A protein surface rich in arginine poses a double problem for a binder. Its charged groups need partners to replace the water they lose, while the flat and nonpolar surfaces between them call for a close fit. The site considered here, on a DUF192 domain-containing protein from Halomonadaceae, combined several arginines with exposed proline, alanine and aromatic side chains. Nothing was measured at the bench, and every structure and outcome described came from a computational prediction.

The target sequence: MMRMKYVLLVAWGGLLWMSAGAGQARAGLDHVTLTFAEHQLSVEVARQPQERARGLMGRETLAPDAGMLFVYARQQPPTSSFWMYRTLIPLDIAFLGADGEIRAIRRMLPCRTASREDCPRYAAGAPFRAALEVNAGYFSRHGLEVGDRLPIAALLPSR

The starting binder, a miniprotein of 64 residues: PEDLFKSPDELFDFFMYIFENPEKLSPEDREKGRRAWEQPRYRDLVNRFFGDVTDEDLAFLDEV

Backbone model:
């Protein structure tokens, strides 16, 4: 089982030779543009457990109109929480229903070199199928609030 | 029951490694992962760190 590899080929870039299923390193996350109202938000989509766990750890900057969308195969309970272990920049997070409705928004502070147990946890407080992390202040600046809907339904895993 | 990990951080690092390197796992790594997943205390921690982890996500531990 593997990974795969080589094969290449070839088309248009070394990274594309990985798309054929050579199982070396994981490819980078998908980048998707969300368009809502007159705004565009470029998100990386974290689908696998390790992608979600790594999140935005270690990033020193995040472009103003960039974010990370965390997607889940199943609805997550209100007690599910995020934490900012080794996350270097302040973030806002929106917890989203399957229809893209914003059900909760939290401000999350950086937590640098501490143990995971020392970092605050930020519970959703509502059930969710996705979560969107953006720079702190993004939702307020764009007039997004609880009850608004983001166009993420097509990005959710089946079932 | 014997402790497989000295701390939650050690469990996190281990599961991050096995998820990122499924093709490099030794038989000992596979067994440790399986034994951890069988225990509610470790399964709870894995789901706290990684969210939405299923038996299918860890099925590669049973491959030889």

The binder's first helix lay against the target's Pro49 to Arg54 segment and reached Arg116. The end of its third helix approached the target's Trp83, and the following loop ran past Pro49, Arg52 and Arg74. Each trial applied one or more swaps to the template, meaning the best design up to that point.

The first trial, D52E, lengthened a loop aspartate that formed a salt bridge with the target's Arg74 and a hydrogen bond to the backbone of Ala73. Predicted affinity was lower. Glu52 found no steady partner, and the binder's Phe12, Phe19 and Glu20 each lost some contact with the target. Since the charge was unchanged, the extra methylene probably fitted this loop poorly.

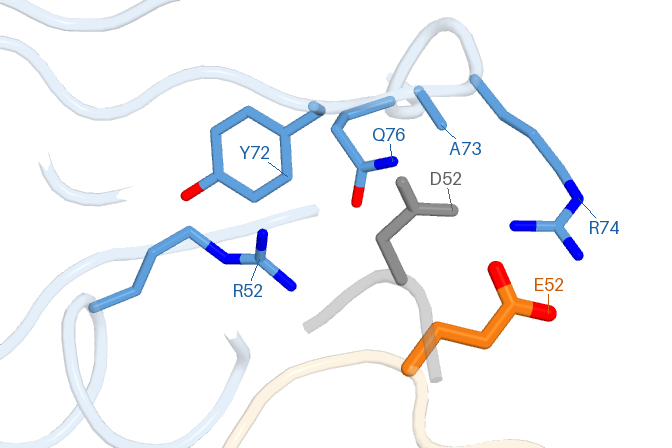
D52E near the target's Arg52, Ala73 and Arg74, with the old side chain in gray, the new one in orange and target residues in blue. These views use one predicted model apiece and draw its polar contacts as dashes; the discussion ignores those that don't recur across predictions.

D9H/F12A/D57N altered the binder's Asp9, which paired with the target's Arg116; Phe12, which rested on Ala53 and Arg116; and Asp57, which touched Pro49. The variant was inferior by the score, and the model could not place it reliably. Removing both an acid and a ring from around Arg116 was a plausible cause, though the swaps could not be judged separately.

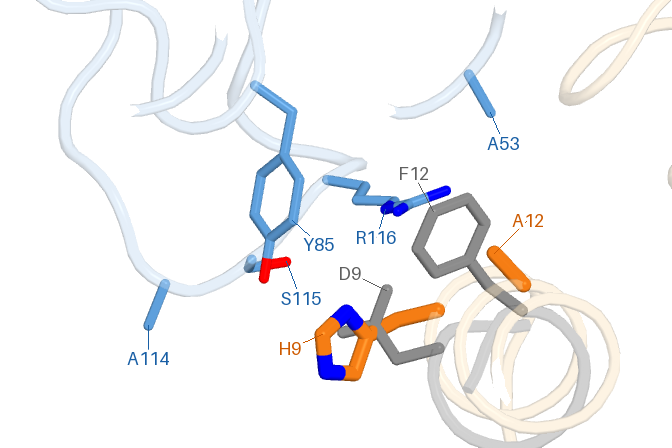
D9H and F12A, shown with the target's Ala53, Ser115 and Arg116.

E20Q neutralized a glutamate of the first helix that lay against the target's Gln50 and formed a salt bridge with Arg54. The predicted effect was negative, and no dependable binding geometry emerged. Glutamine has nearly the shape of glutamate, which suggested that the charge facing Arg54 was what mattered.

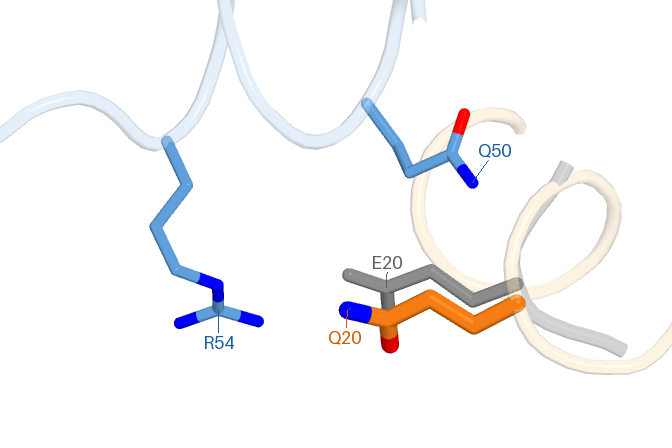
E20Q beside the target's Gln50 and Arg54.

In E20Q/E23P, the same loss of charge opposite Arg54 was joined by a swap at the binder's Glu23, a loop residue touching the target's Gly23. This design was expected to be a much weaker binder, and its placement was uncertain. It fell further than E20Q alone, perhaps because proline constrained the backbone just beyond the first helix.

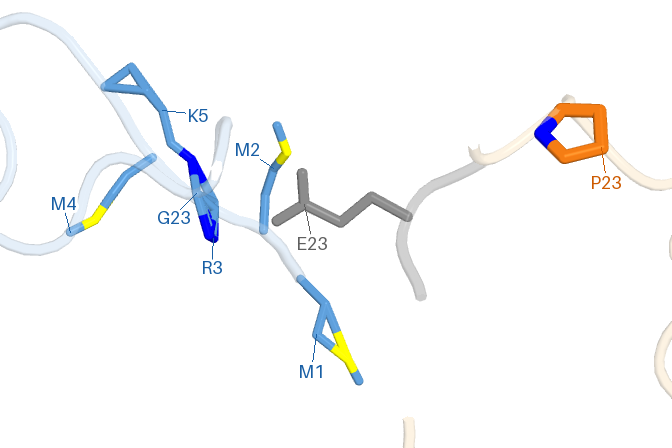
E23P near the target's Gly23 and N-terminal residues, with the variant overlaid on the earlier pose.

D13S/E23D replaced the binder's Asp13, another salt-bridge partner of the target's Arg116, and shortened Glu23 next to Gly23. The pair was predicted to be harmless but brought no gain. Ser13 only grazed Arg116, Asp23 had no lasting contact, and the binder shifted so that Phe12 met the target's Trp83. That new contact may have offset the losses. The template stayed as it was.

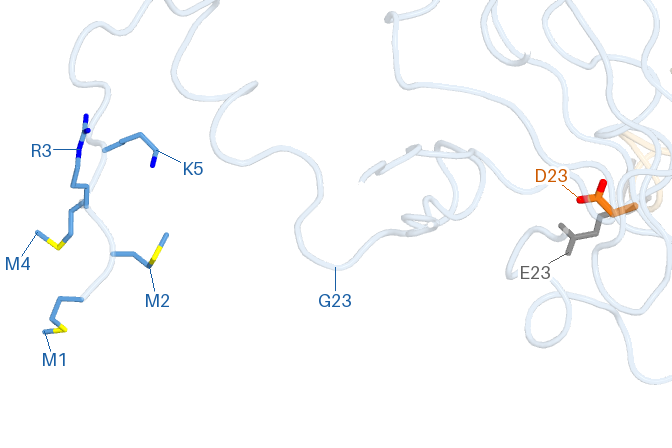
E23D with the target's Gly23 and Met1 to Lys5.

D52G removed the side chain through which the binder's loop engaged the target's Ala73 and Arg74. Predicted affinity was higher, and this design became the template. The backbone of Gly52 hydrogen-bonded to the target's Arg52 and Gln76. Elsewhere, the binder's Pro8 reached Glu117 and Thr54 reached Arg74, while Met16 left Ala53. Glycine probably let the main chain settle closer than either acid had allowed, repaying the loss of the salt bridge.

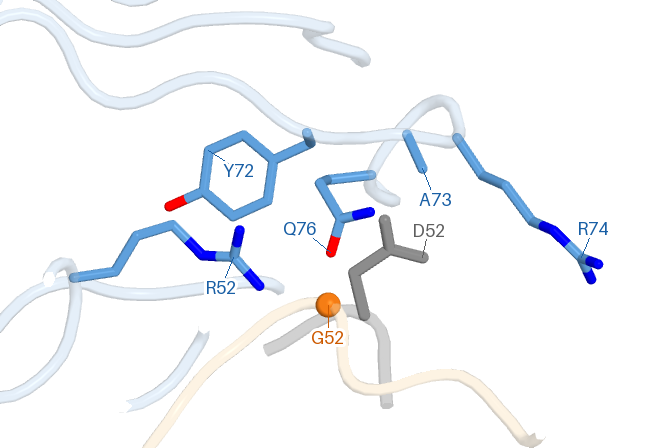
D52G among the target's Arg52, Arg74 and Gln76.

F50L/G52S changed the binder's Phe50, which covered the target's Pro49, Gln50 and Ala53, along with the glycine bonded to Arg52 and Gln76. The predicted effect was strongly negative, leaving no trustworthy pose. Leucine lacks the broad face of a phenyl ring, and serine has less backbone freedom than glycine, so either could have been responsible.

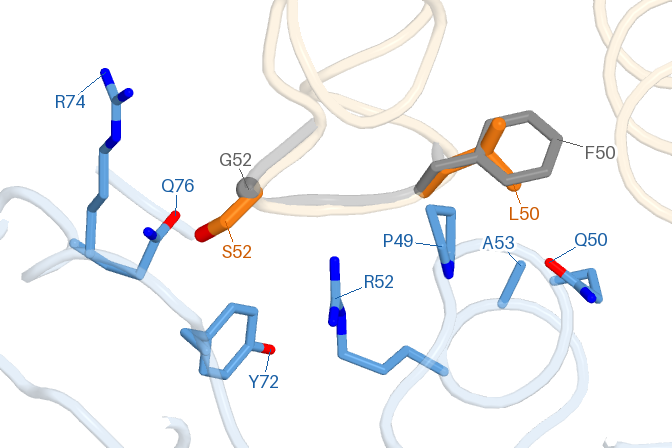
F50L and G52S overlaid on the earlier pose, with the target's Pro49, Ala53, Arg52 and Gln76.

N47Q/F49N acted on the third helix, where Asn47 had no steady target contact and Phe49 leaned on the target's Trp83 and Arg116. The result was superior by the score, and both swaps were carried forward. Gln47 remained out of contact, and Asn49 merely brushed Ala53, Trp83 and Arg116. The contacts did not explain the gain, but the ring at position 49 was evidently dispensable.

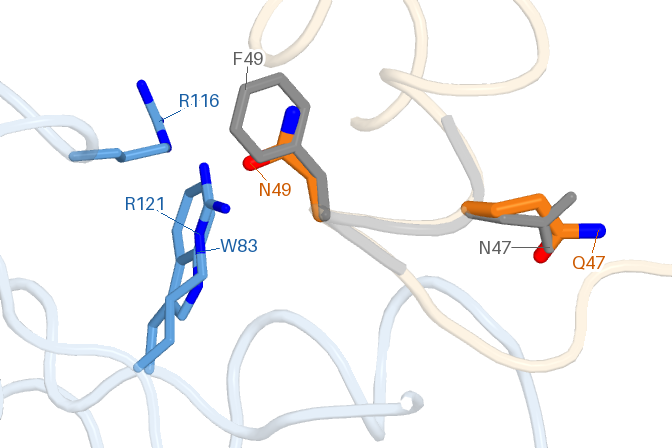
N47Q and F49N, shown with the target's Trp83, Arg116 and Arg121.

G51V added a branched side chain to a loop residue whose backbone hydrogen-bonded to the target's Arg52. Predicted affinity was essentially unchanged, and the swap was not kept. Val51 preserved that bond and touched the target's Tyr72. The binder's Asn49 gained a hydrogen bond to Arg116, but Gly52 lost its bond to Arg52, so gains and losses may have cancelled.

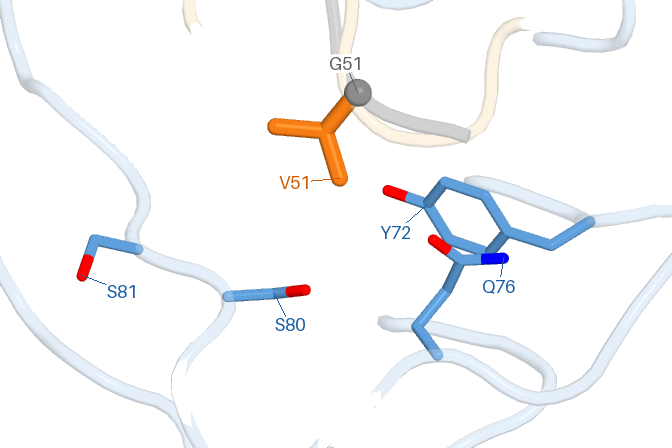
G51V near the target's Tyr72, Gln76, Ser80 and Ser81.

F12L/N49K/E56D involved the binder's Phe12, on the target's Ala53 and Arg116; Asn49, loosely beside Ala53, Trp83 and Arg116; and Glu56, then paired with Arg74. The combination was predicted to be very harmful and could not be positioned with confidence. Possible causes included the missing ring, a lysine brought near Arg116, and an acid too short to reach Arg74.

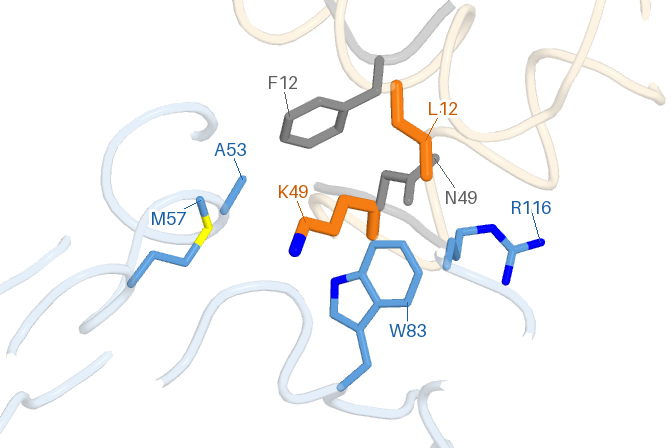
F12L and N49K with the target's Ala53, Trp83 and Arg116.

F12Y added a hydroxyl to the ring that rested on the target's Ala53 and Arg116. The variant was about level by the score, so the template stood. Tyr12 kept the contact with Arg116 and exchanged Ala53 for Trp83, apparently an even trade.

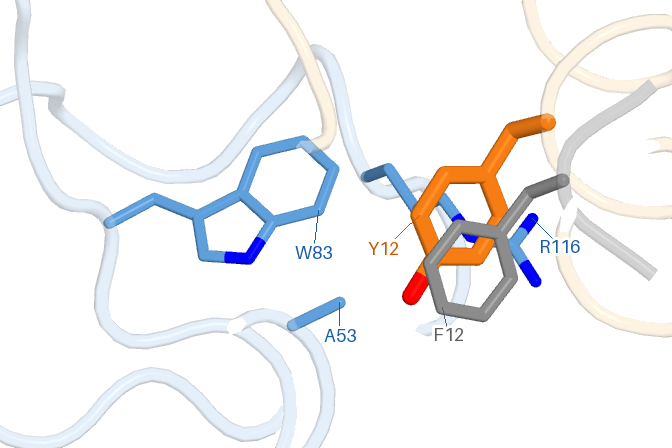
F12Y beside the target's Ala53, Trp83 and Arg116.

F50T/E56V/D57S replaced the binder's ring over Pro49, Gln50 and Ala53, its glutamate paired with Arg74, and its aspartate against Pro49. Predicted affinity was far lower, with no reliable arrangement of the chains. Much of the cover for the target's Pro49 was removed together with a salt bridge, and either loss could have mattered.

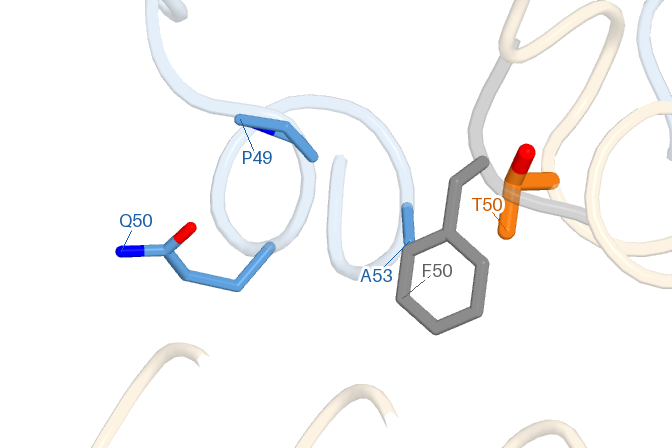
F50T overlaid on the earlier pose, facing the target's Pro49, Gln50 and Ala53.

V53N put an amide in place of a loop valine that sat against the target's Pro49. This single swap was expected to give a much weaker binder, and the model settled on no clear pose. A proline ring offers no hydrogen-bonding partner to an asparagine side chain, so the position probably needed a nonpolar group.

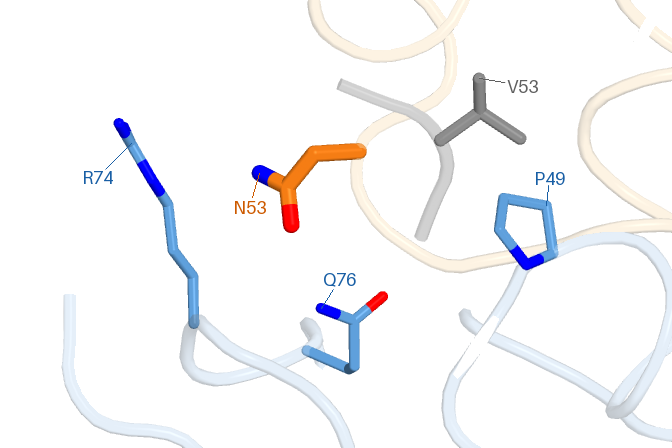
V53N with the target's Pro49, Arg74 and Gln76.

F50W/G52K/D57N enlarged the ring on the target's Pro49, Gln50 and Ala53, replaced the glycine bonded to Arg52 and Gln76, and neutralized the aspartate touching Pro49. The design was far inferior by the score, and its binding mode was unresolved. Tryptophan may have been too bulky, or lysine may have been repelled by the target's Arg52 and Arg74.

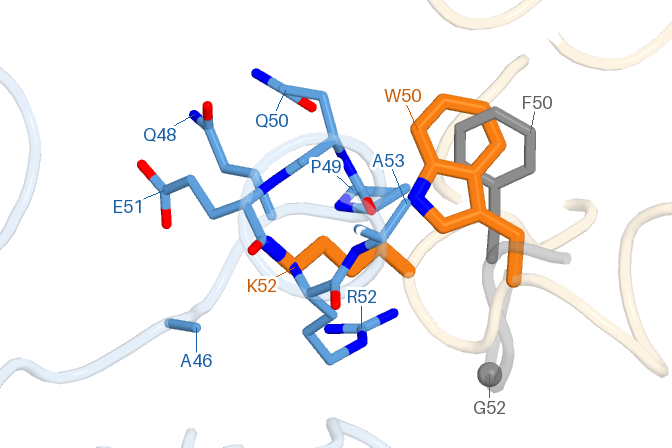
F50W and G52K overlaid on the earlier pose, along the target's Gln48 to Ala53.

G51W placed an indole on the loop residue whose backbone bonded to the target's Arg52. The predicted effect was large and negative, and no credible complex was obtained. Because valine had been tolerated, the likely trouble was size rather than the loss of glycine itself.

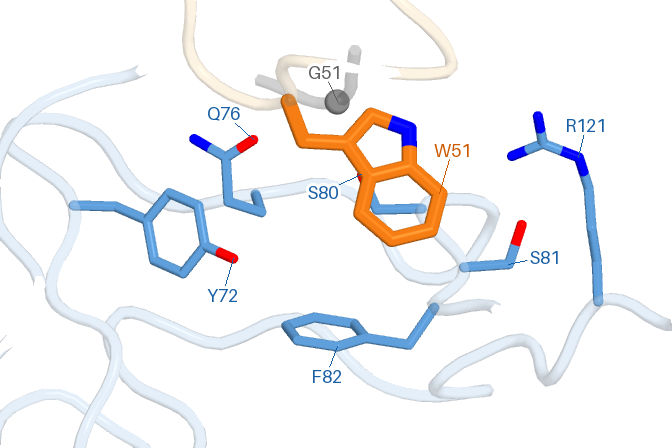
G51W near the target's Tyr72, Gln76, Phe82 and Arg121.

F19S/T54D/D57F changed the binder's Phe19, which lay on the target's Pro49 and Gln50; Thr54, in slight contact with Arg74; and Asp57, beside Pro49. Predicted affinity fell sharply, and the binder's position became uncertain. Losing the Phe19 ring may have uncovered Pro49, although the other swaps could have contributed.

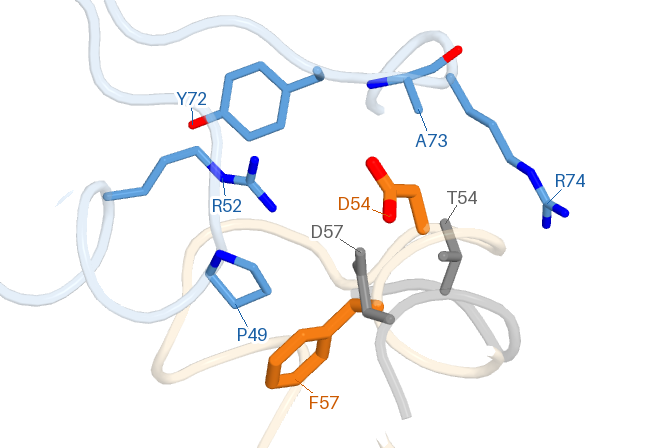
T54D and D57F overlaid on the earlier pose, with the target's Pro49, Arg52 and Arg74.

D29E/G51V combined a swap in the second helix, where Asp29 had no steady target contact, with valine at the loop position bonded to Arg52. The predicted effect was neutral, and neither swap was retained. Glu29 stayed out of contact. Val51 again kept its backbone bond and touched the target's Tyr72 while Gly52 released Arg52, much as with G51V alone.

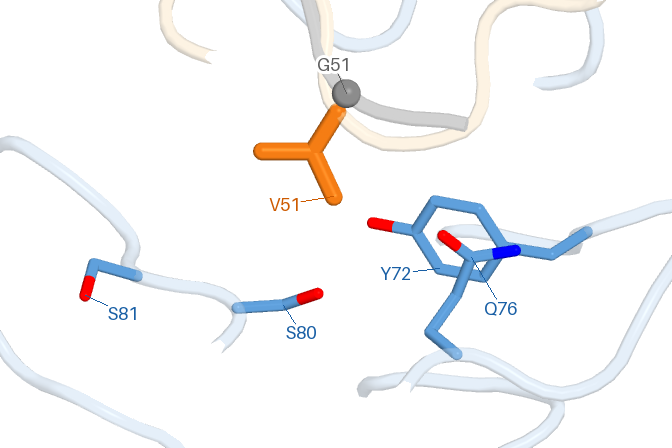
G51V with the target's Tyr72, Gln76, Ser80 and Ser81.

F12Y/D44E/G51V altered the ring on the target's Ala53 and Arg116, a third-helix aspartate with no steady target contact, and the glycine bonded to Arg52. The design was expected to be a much stronger binder and became the template. Tyr12 lay against Trp83, Arg116 and Glu117 and hydrogen-bonded to Glu117. Val51 kept its bond to Arg52 and now met Phe82. The binder's Asp9 gained hydrogen bonds to Ser115 and the backbone of Arg116, whereas Gly52 lost its bonds to Arg52 and Gln76.

F12Y and G51V had each made little difference alone, and Glu44, which made no steady contact, was never tested by itself. The gain therefore belonged to the combination, which may have seated the first helix more snugly against the target's Ser115 to Glu117.

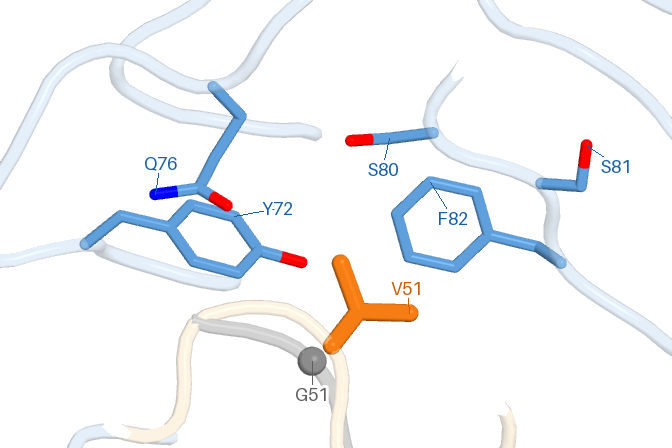
G51V beside the target's Tyr72, Gln76 and Phe82.

This last template was the best design overall. It carried F12Y/D44E/N47Q/F49N/G51V/D52G, had a confidently modelled interface, and was far superior to the start by the score.

Its sequence: PEDLFKSPDELYDFFMYIFENPEKLSPEDREKGRRAWEQPRYRELVQRNFVGVTDEDLAFLDEV

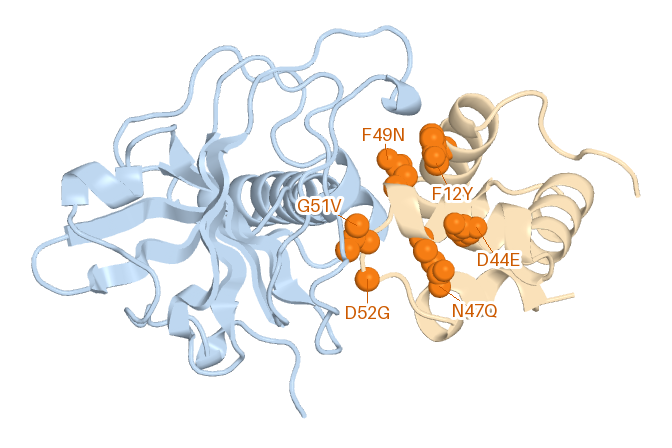
The final complex, with the target in pale blue, the binder in pale orange and side chains that differ from the start as orange spheres.

Taken together, the predictions favored nonpolar cover for the target's Pro49 and its neighbors, supplied by the binder's Phe19, Phe50 and Val53. The evidence was clearest for Val53, since the phenylalanines were changed only alongside other residues. They also favored acids facing the arginines, most clearly Glu20 opposite Arg54. Asp9 and Asp13 paired with Arg116 and Glu56 with Arg74, though Asp13 appeared replaceable.

At binder position 12, the preference was for an aromatic ring against Arg116, with tyrosine able to reach Glu117 in the final combination. Position 49 accommodated a small amide, which ended up hydrogen-bonded to Trp83. The loop did best with compact residues: valine at 51, offering its backbone to the target's Arg52, and glycine at 52.

The predictions argued against removing the charge at position 20, an amide at 53, tryptophan at 51 and a longer acid at 52. With less certainty, because these came with other swaps, they also disfavored proline at 23, nonaromatic residues at 12, replacements for Phe19 or Phe50, and lysine near the target's arginines.